Shaping a nanobody against a KaiC-like domain

A leucine on a target helix, surrounded by residues from all three binding loops of a nanobody, marked the centre of this site. The target was a bacterial KaiC-like domain-containing protein. All structures here were computed, and every effect on binding is a prediction, not a measurement.

Target sequence: MNNINEKLAQMSGGEVIAIDVPADGIMRANVEIIKNLHAQGYVGVYIALSKNYQELAQIFDYAGIDKTKLYIVDGISNVYGSALSKLPNVKYVDSPSAIKTIDGAVKDFLDTIQGDKKFVLLDSATVLLLYNSFEQVVSLCGMLSERAKKDRSVCIIMSLFLGVPNKKMSEGLVAVVDEFVSFS

Starting nanobody: QVQLVESGGGLVQAGGSLRLSCAASGFTVRIAANHWYRQAPGKEREWVAAIYADGGRTHYADSVKGRFTISRDNAKNTVYLQMNSLKPEDTAVYYCNVLRLTPSGLIEYYWGQGTQVTVSA

The two are predicted to dock like this:
């Protein structure tokens, strides 16, 4: 926790960071990350794969998060058959398995954000494993990482729980992230 | 308590078919990633097939694609592996494997005890 706040404070653009979080702490960590980056003047794209926009909006309101500084790629509402809100800051994709469509929606929102302080928060790489092969998860993470490499105004934050041992995923993620940070 | 019990293995001649079952208890297979793995004597365990949580999207190892079909029966809480056109190199112990997210948000990873498949020339 303290290490992540220090790392976030040191960000200057283009970083790709994986954050290892206990599974029951992922949402608390994501809220803290958003609040920290908003305080630094970042505007974000949140890739929502475990909770849909309706659930997230309630959490963000309770936490005092300014939703005008956050765009949502909702990858789970269609899987559950949930009612979809037609909002300009929310895009819906068919499922967490639609990795190219997720990346495309992220690009569209990043192009909308004005300024040079942008972030993408993937919630979470671990939930992707319920819907994708290990190679497909690494592929999406790689596509997001390439965005930060090509546009230094963009930082990528990936939350995950490494408690599930998978050597191929760990090795693949080492190749695409700049740093792993533990959050406790 | 989570349990995975494989069944349906046996001895079959090359070109034959078998259907493996993985009966799950203690969780719902619909919301999990379900896999089959196999291990031949003296070899590392290799991935065979997966059926994912998003309405049954499937994925196969190249060595079995077109011959094996993974499926899920949510009413019986059971995952199947239909194995057609069997070859001697398919001989192995077959394991079902589950990755799931608990209601409390924990990721858990379980193995069955395995079922033997033997394909004679």
């Amino acid at each position: 926790m303290n290490n992540i706040n220090e790392k976030l404070a040191q960000m200057s653009g283009g970083e790709v960071i994986a954050i290892d979080v206990p599974a029951d702490g992922i949402m608390r960590a994501n809220v803290e990350i958003i609040k920290n980056l908003h305080a630094q003047g970042y505007v974000g794209v949140y890739i929502a794969l475990s909770k849909n926009y309706q659930e997230l909006a309630q959490i963000f309101d309770y936490a005092g998060i300014d939703k005008t500084k956050l765009y949502i790629v909702d990858g789970i509402s269609n899987v559950y058959g949930s009612a979809l809100s037609k909002l300009p800051n929310v895009k819906y994709v068919d499922s967490p398995s639609a990795i190219k469509t997720i990346d495309g929606a992220v690009k569209d929102f990043l192009d909308t954000i004005q300024g040079d302080k942008k972030f993408v928060l993937l919630d979470s790489a671990t939930v992707l494993l319920l819907y994708n092969s290990f190679e497909q998860v690494v592929s999406l993470c790689g596509m997001l990482s390439e965005r930060a490499k090509k546009d230094r105004s963009v930082c990528i934050i990936m939350s995950l729980f490494l408690g599930v041992p998978n050597k191929k995923m760990s090795e693949g993620l080492v190749a695409v992230v700049d740093e792993f940070v533990s959050f406790s | 308590q989570v349990q995975l019990v494989e069944s349906g293995g046996g001895l079959v001649q090359a070109g034959g078919s078998l259907r493996l079952s993985c009966a799950a208890s203690g969780f719902t297979v619909r919301i999990a990633a379900n896999h089959w793995y196999r291990q031949a004597p003296g070899k590392e365990r290799e991935w065979v097939a997966a059926i994912y949580a998003d309405g049954g999207r499937t994925h196969y190892a190249d060595s079995v694609k077109g011959r094996f079909t993974i499926s899920r029966d949510n009413a019986k809480n059971t995952v199947y592996l239909q194995m057609n056109s069997l070859k001697p190199e398919d001989t192995a112990v077959y394991y079902c494997n589950v990755l799931r997210l608990t209601p409390s948000g924990l990721i858990e990873y379980y193995w069955g005890q395995g079922t033997q498949v033997t394909v004679s020339a």

Numbering runs sequentially along each chain rather than by an antibody scheme. The central leucine was target L130. Binder A33 in CDR1, Y52 in CDR2, and L99 and L101 in CDR3 rested against it, while binder A53 made a backbone-to-backbone hydrogen bond with it. Each mutant was built from and compared with the working design, the best one so far.

The first mutant, A53→F + G105→I, had a strongly negative predicted effect. It could not be placed reliably on the target. Binder A53 had been bonded to target L130 and tucked against Y131, whereas binder G105 had no steady partner. A phenyl ring may have crowded that close approach, or isoleucine may have restricted a bend that glycine allowed.

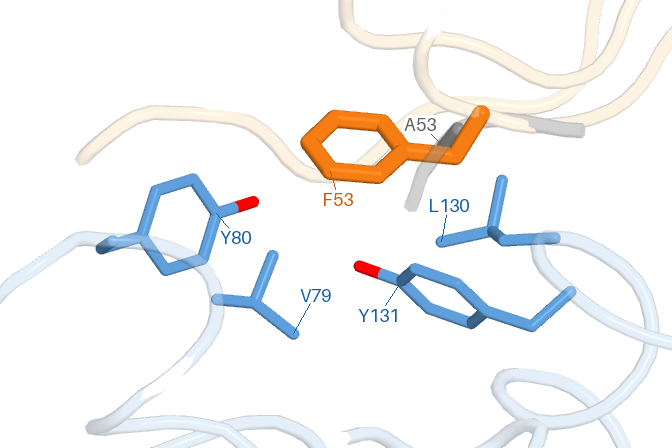
Binder A53→F near target V79, Y80, L130 and Y131, with the old side chain gray, the new one orange and target residues blue. In every panel, a dashed line is a polar contact in that particular model; the text goes by what most predictions agree on, which may be fewer bonds.

Y52→V + D54→H was predicted to destabilize the complex. The ring of binder Y52 had covered target L130, Y131 and N132, with a hydrogen bond to the S133 backbone; the shorter valine reached only Y131 and N132. Histidine at binder position 54 met target V79 and Y131 but gave up the aspartate's hydrogen bonds to S95 and S97. A new contact between binder H59 and target S133 apparently did not compensate.

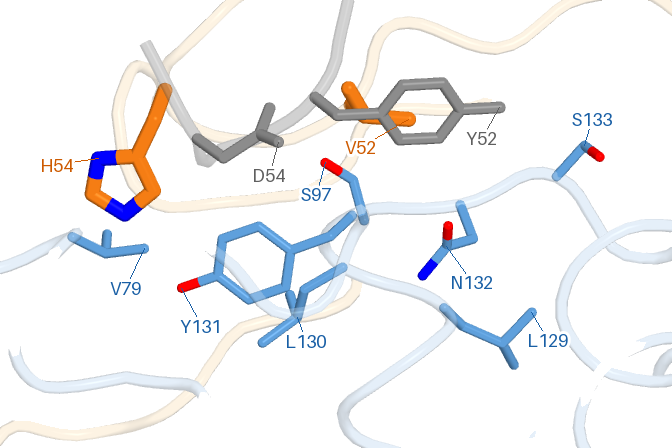
Binder Y52→V + D54→H with target V79, S97 and L129 through S133.

For L106→W + I107→V, the predicted effect was positive, and this mutant became the working design. Binder L106 had only grazed target A23 and D24, but the broad tryptophan ring settled against both. The smaller V107 kept target T126 and exchanged F161 for V127, while binder L99 lost target L130. Fuller coverage by CDR3 plausibly explained the gain, although neither replacement was tested alone.

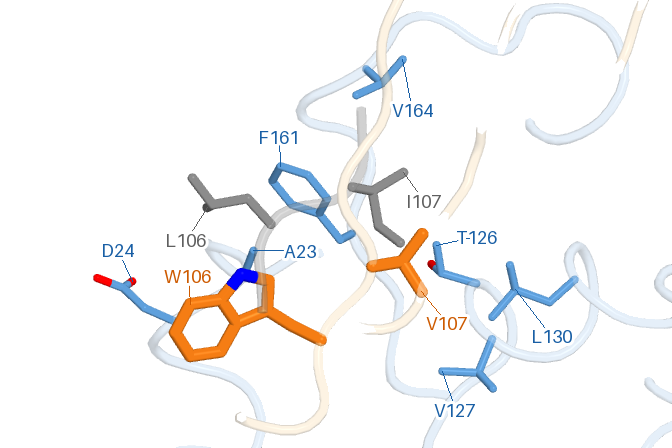
Binder L106→W + I107→V with target A23, D24, T126, V127 and F161.

Y52→F + L99→V was predicted to destabilize the complex greatly, and no dependable binding arrangement emerged. Phenylalanine kept the ring of binder Y52 but lacked the hydroxyl that presumably bonded to the target S133 backbone. Valine shortened binder L99, which had leaned on target L129. Even conservative replacements may be costly when they trim neighbouring supports together.

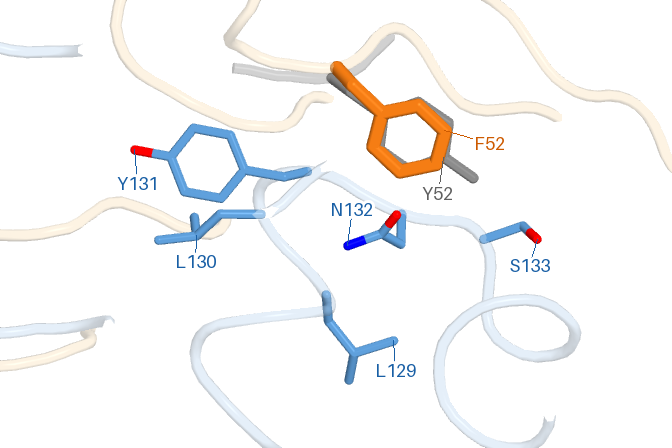
Binder Y52→F beside target L129 through S133.

G55→D + S104→L was predicted to stabilize the complex and was carried forward. Where glycine had no steady contact, binder D55 formed a hydrogen bond to target S97, a natural pairing of carboxylate and hydroxyl. Its neighbour D54 lost its bonds to target S95 and S97 and gained contact with V79, and binder L99 moved from target L129 to L130. Binder L104 merely brushed target K51, as serine had. With so many exchanges, the source of the benefit was unclear.

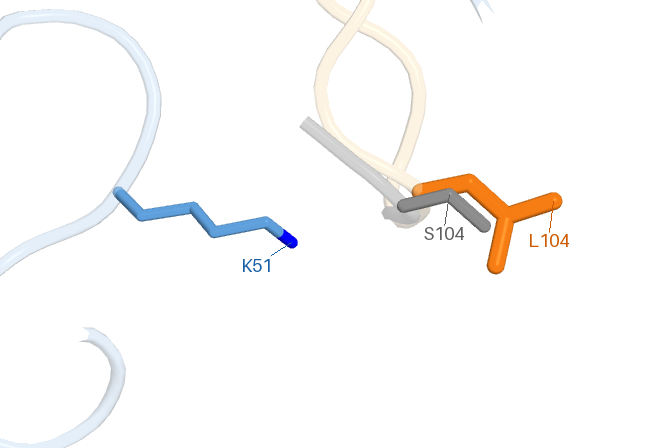
Binder S104→L beside target K51.

The predicted effect of Y52→P + Y109→H was strongly negative, and the nanobody's placement became uncertain. Binder Y52 had spanned target L130 through S133, and binder Y109 had lain against target V164. Proline removed a broad aromatic surface and may also have distorted the CDR2 backbone, though the histidine's share could not be separated.

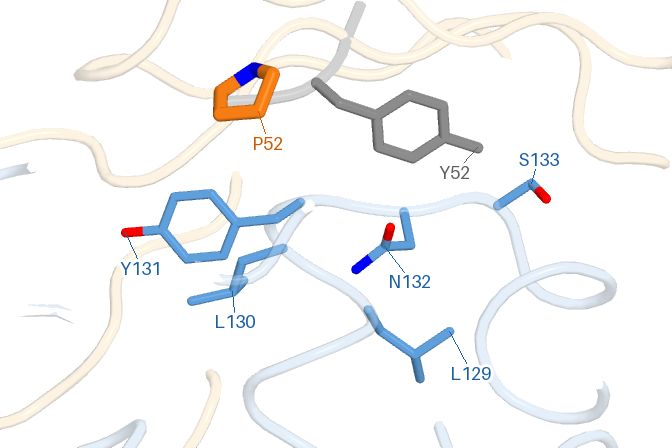
Binder Y52→P beside target L129 through S133.

D54→N + G105→L had a large negative predicted effect. Binder N54 kept target V79 and hydrogen-bonded to Y131, while binder L105 lay against target K51, where glycine had only skimmed S50. Binder Y52, L99 and L101 also gained contacts. However, binder W106 lost target D24, and binder V107 lost target V127 and L130. Replacing the flexible glycine may have pulled CDR3 out of its seat, at a cost the new contacts could not repay.

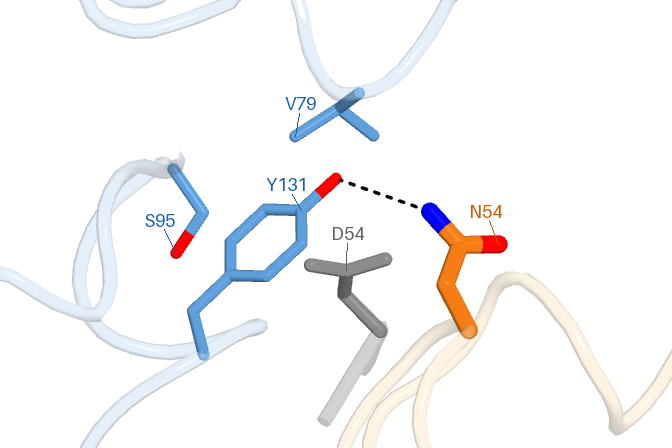
Binder D54→N with target V79, S95 and Y131.

With Y52→I + A53→V, the complex was predicted to be greatly destabilized. Binder V53 preserved the alanine's contacts, including the backbone bond to target L130, but binder I52 retained only target Y131. Binder D54 lost target V79, while binder H35 and W47 picked up target F134 and binder L99 regained target L129. A compact branched side chain seemed a poor substitute for the long, flat tyrosine.

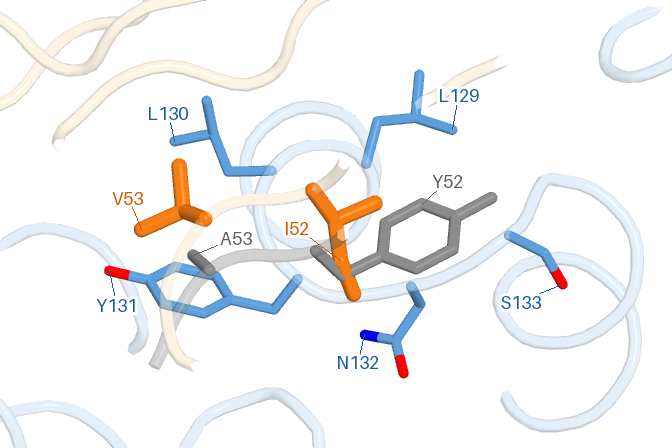
Binder Y52→I + A53→V with target L129 through S133.

I31→L + Y109→E gave a positive predicted effect, and both replacements entered the working design. Binder L31 rested on target Y80, just as isoleucine had. Binder E109 touched target P165, whereas tyrosine had touched V164. Glutamate may have suited a partly exposed edge, but no salt bridge appeared, and the contacts did not clearly explain the gain.

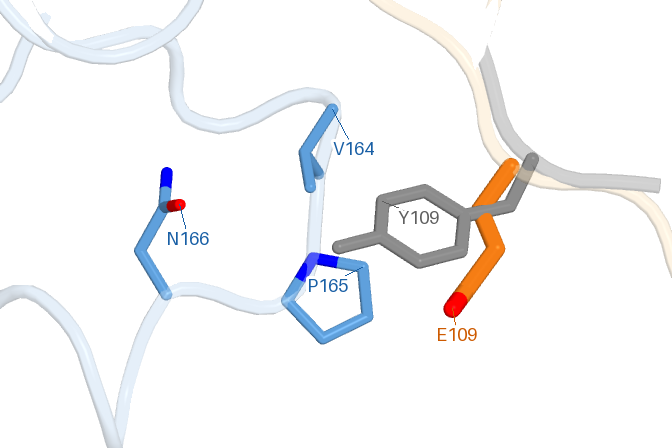
Binder Y109→E near target V164, P165 and N166.

For Y52→N + R57→V, the predicted effect was negative. Binder N52 hydrogen-bonded to the target Y131 backbone but no longer covered L130, N132 or S133. Binder R57 had bonded to that same backbone and to target N132 and Q136, using arginine's long reach and several donor groups. Valine, short and nonpolar, found no lasting partner.

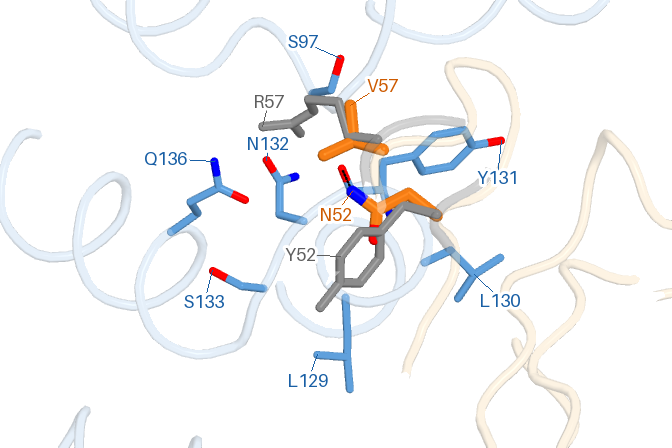
Binder Y52→N + R57→V with target L129 through S133 and Q136.

L99→W + V107→G was predicted to destabilize the complex severely. Binder W99 lay against target V164 instead of L130. Binder G107 gave up the valine's hold on target T126, V127 and L130 and only brushed F161 and V164. The nanobody shifted, separating binder R57, L101 and L104 from target Q136, S50 and K51, respectively. Extra bulk at one position apparently could not fill a hollow at the other.

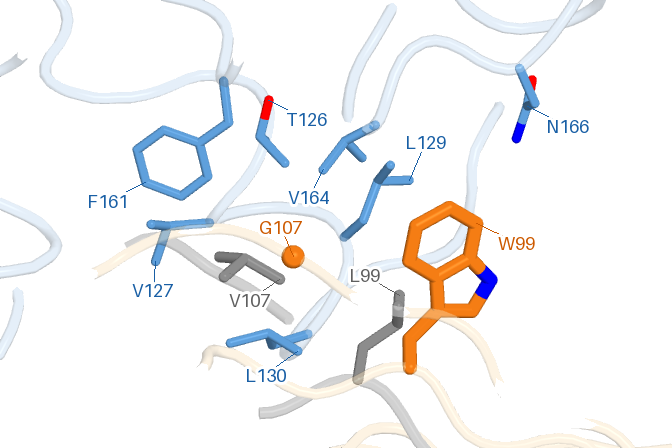
Binder L99→W + V107→G with target T126, V127, L130, F161 and V164.

A negative effect was predicted for D54→G + W106→L. Glycine scarcely reached target V79 and Y131, and leucine kept target A23 but lost D24. Binder L99 also left target L130, and a backbone hydrogen bond between binder L104 and target K51 disappeared. Both side chains had shrunk, so reduced surface contact was a likely cause.

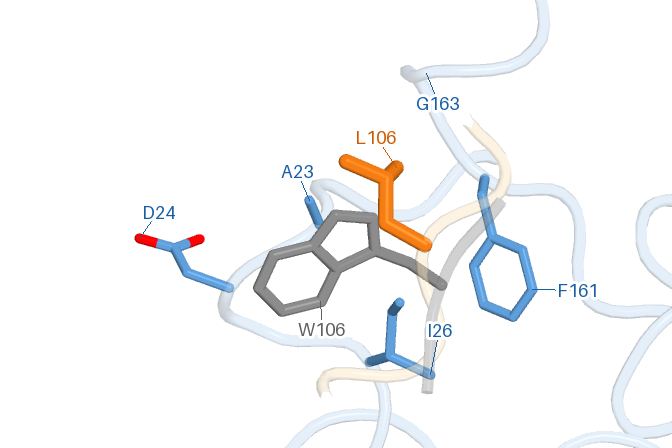
Binder W106→L near target A23, D24, I26 and F161.

R100→P + V107→T had a strongly negative predicted effect and yielded no trustworthy model of the complex. Binder R100 had hardly touched target L130, but proline could have disrupted the backbone at the base of CDR3. Threonine resembled binder V107 in shape, yet would have brought a hydroxyl into the largely nonpolar patch of target T126, V127 and L130.

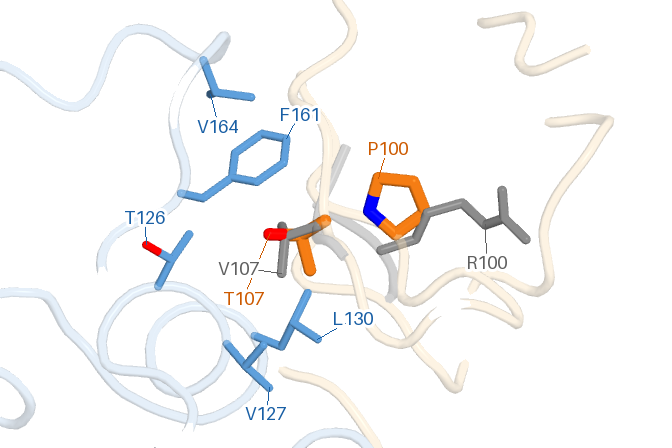
Binder R100→P + V107→T with target T126, V127 and L130.

Y52→N + R57→Y was predicted to destabilize the complex greatly. Binder N52 bonded to the target Y131 backbone and touched N132, and binder L101 gained target V127. Binder Y57, however, made no steady contact, so the arginine's hydrogen bonds were lost. The contacts did not explain why the penalty exceeded that of Y52→N + R57→V.

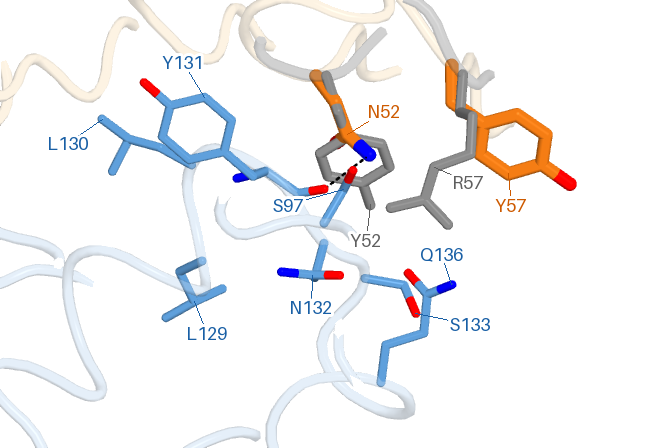
Binder Y52→N + R57→Y with target L129 through S133 and Q136.

The predicted effect of A33→P + L99→E was large and negative, with no reliable placement on the target. Both original binder residues had pressed against target L130. Glutamate would have put a charge beside that hydrophobic side chain, and proline may have strained the end of CDR1.

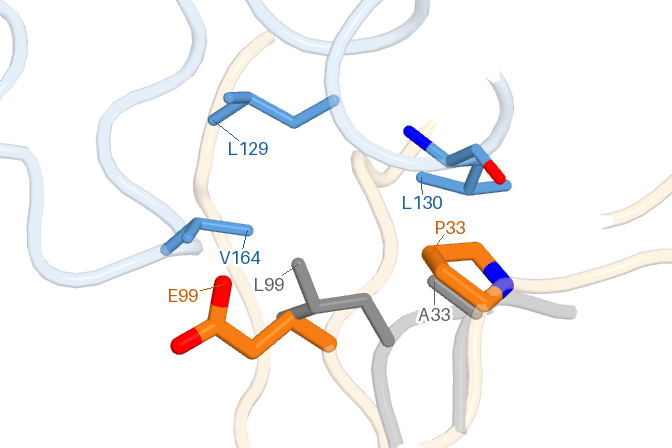
Binder A33→P + L99→E, laid onto the earlier design's pose, with target L129, L130 and V164.

R30→L + R100→K was predicted to destabilize the complex. Binder R30 had hydrogen-bonded to the backbone of target V79, which a leucine side chain cannot do, and L30 found no steady contact. Binder K100 grazed target L130 much as arginine had. The lost bond was the visible explanation, though an effect of lysine could not be excluded.

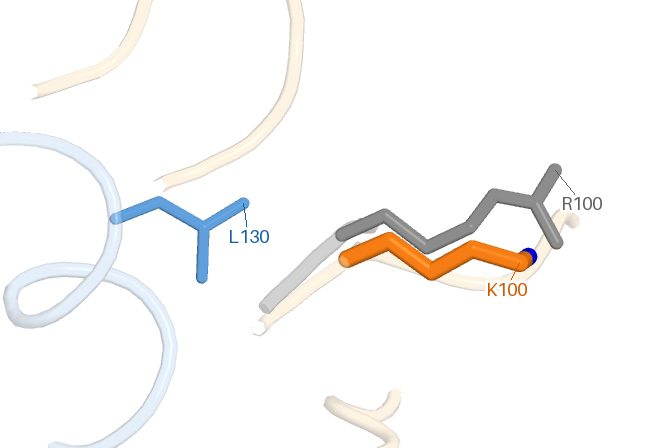
Binder R100→K beside target L130.

The best design overall carried I31→L + G55→D + S104→L + L106→W + I107→V + Y109→E. Relative to the start, their combined predicted effect was strongly positive, and the interface was modelled with confidence.

Final nanobody: QVQLVESGGGLVQAGGSLRLSCAASGFTVRLAANHWYRQAPGKEREWVAAIYADDGRTHYADSVKGRFTISRDNAKNTVYLQMNSLKPEDTAVYYCNVLRLTPLGWVEEYWGQGTQVTVSA

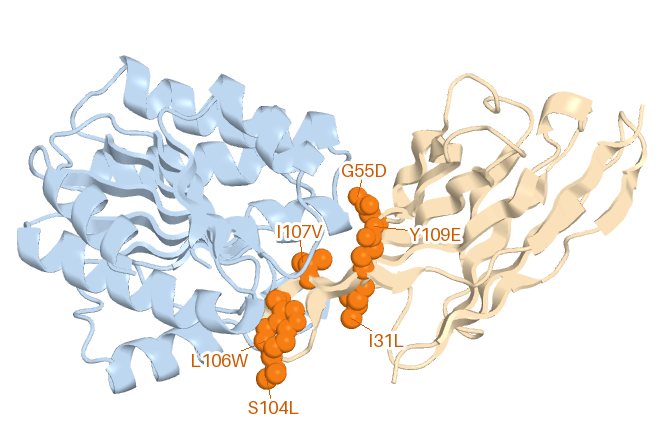
The whole final complex, with the target pale blue, the binder pale orange and side chains that differ from the start as orange spheres.

The predictions favored a binder that enclosed target L130 with small or medium nonpolar side chains: alanine at binder positions 33 and 53, leucine at 99 and valine at 107. They favored binder Y52 lying along target L130 through S133, and long hydrogen-bond donors at binder positions 57 and 30, reaching target Y131, N132 and Q136 and the V79 backbone, respectively. Around that core, they favored a broad ring at binder position 106 against target A23 and D24, aspartate at 54 against target V79 and Y131, and an aliphatic side chain at 31 against target Y80, while position 109 accepted glutamate.

The predictions disfavored every mutant that replaced binder Y52, A53, D54, R57, L99 or G105, introduced proline into a binding loop, or put glycine or threonine at position 107. Because replacements always came in pairs, these preferences are inferences about single positions drawn from combined effects.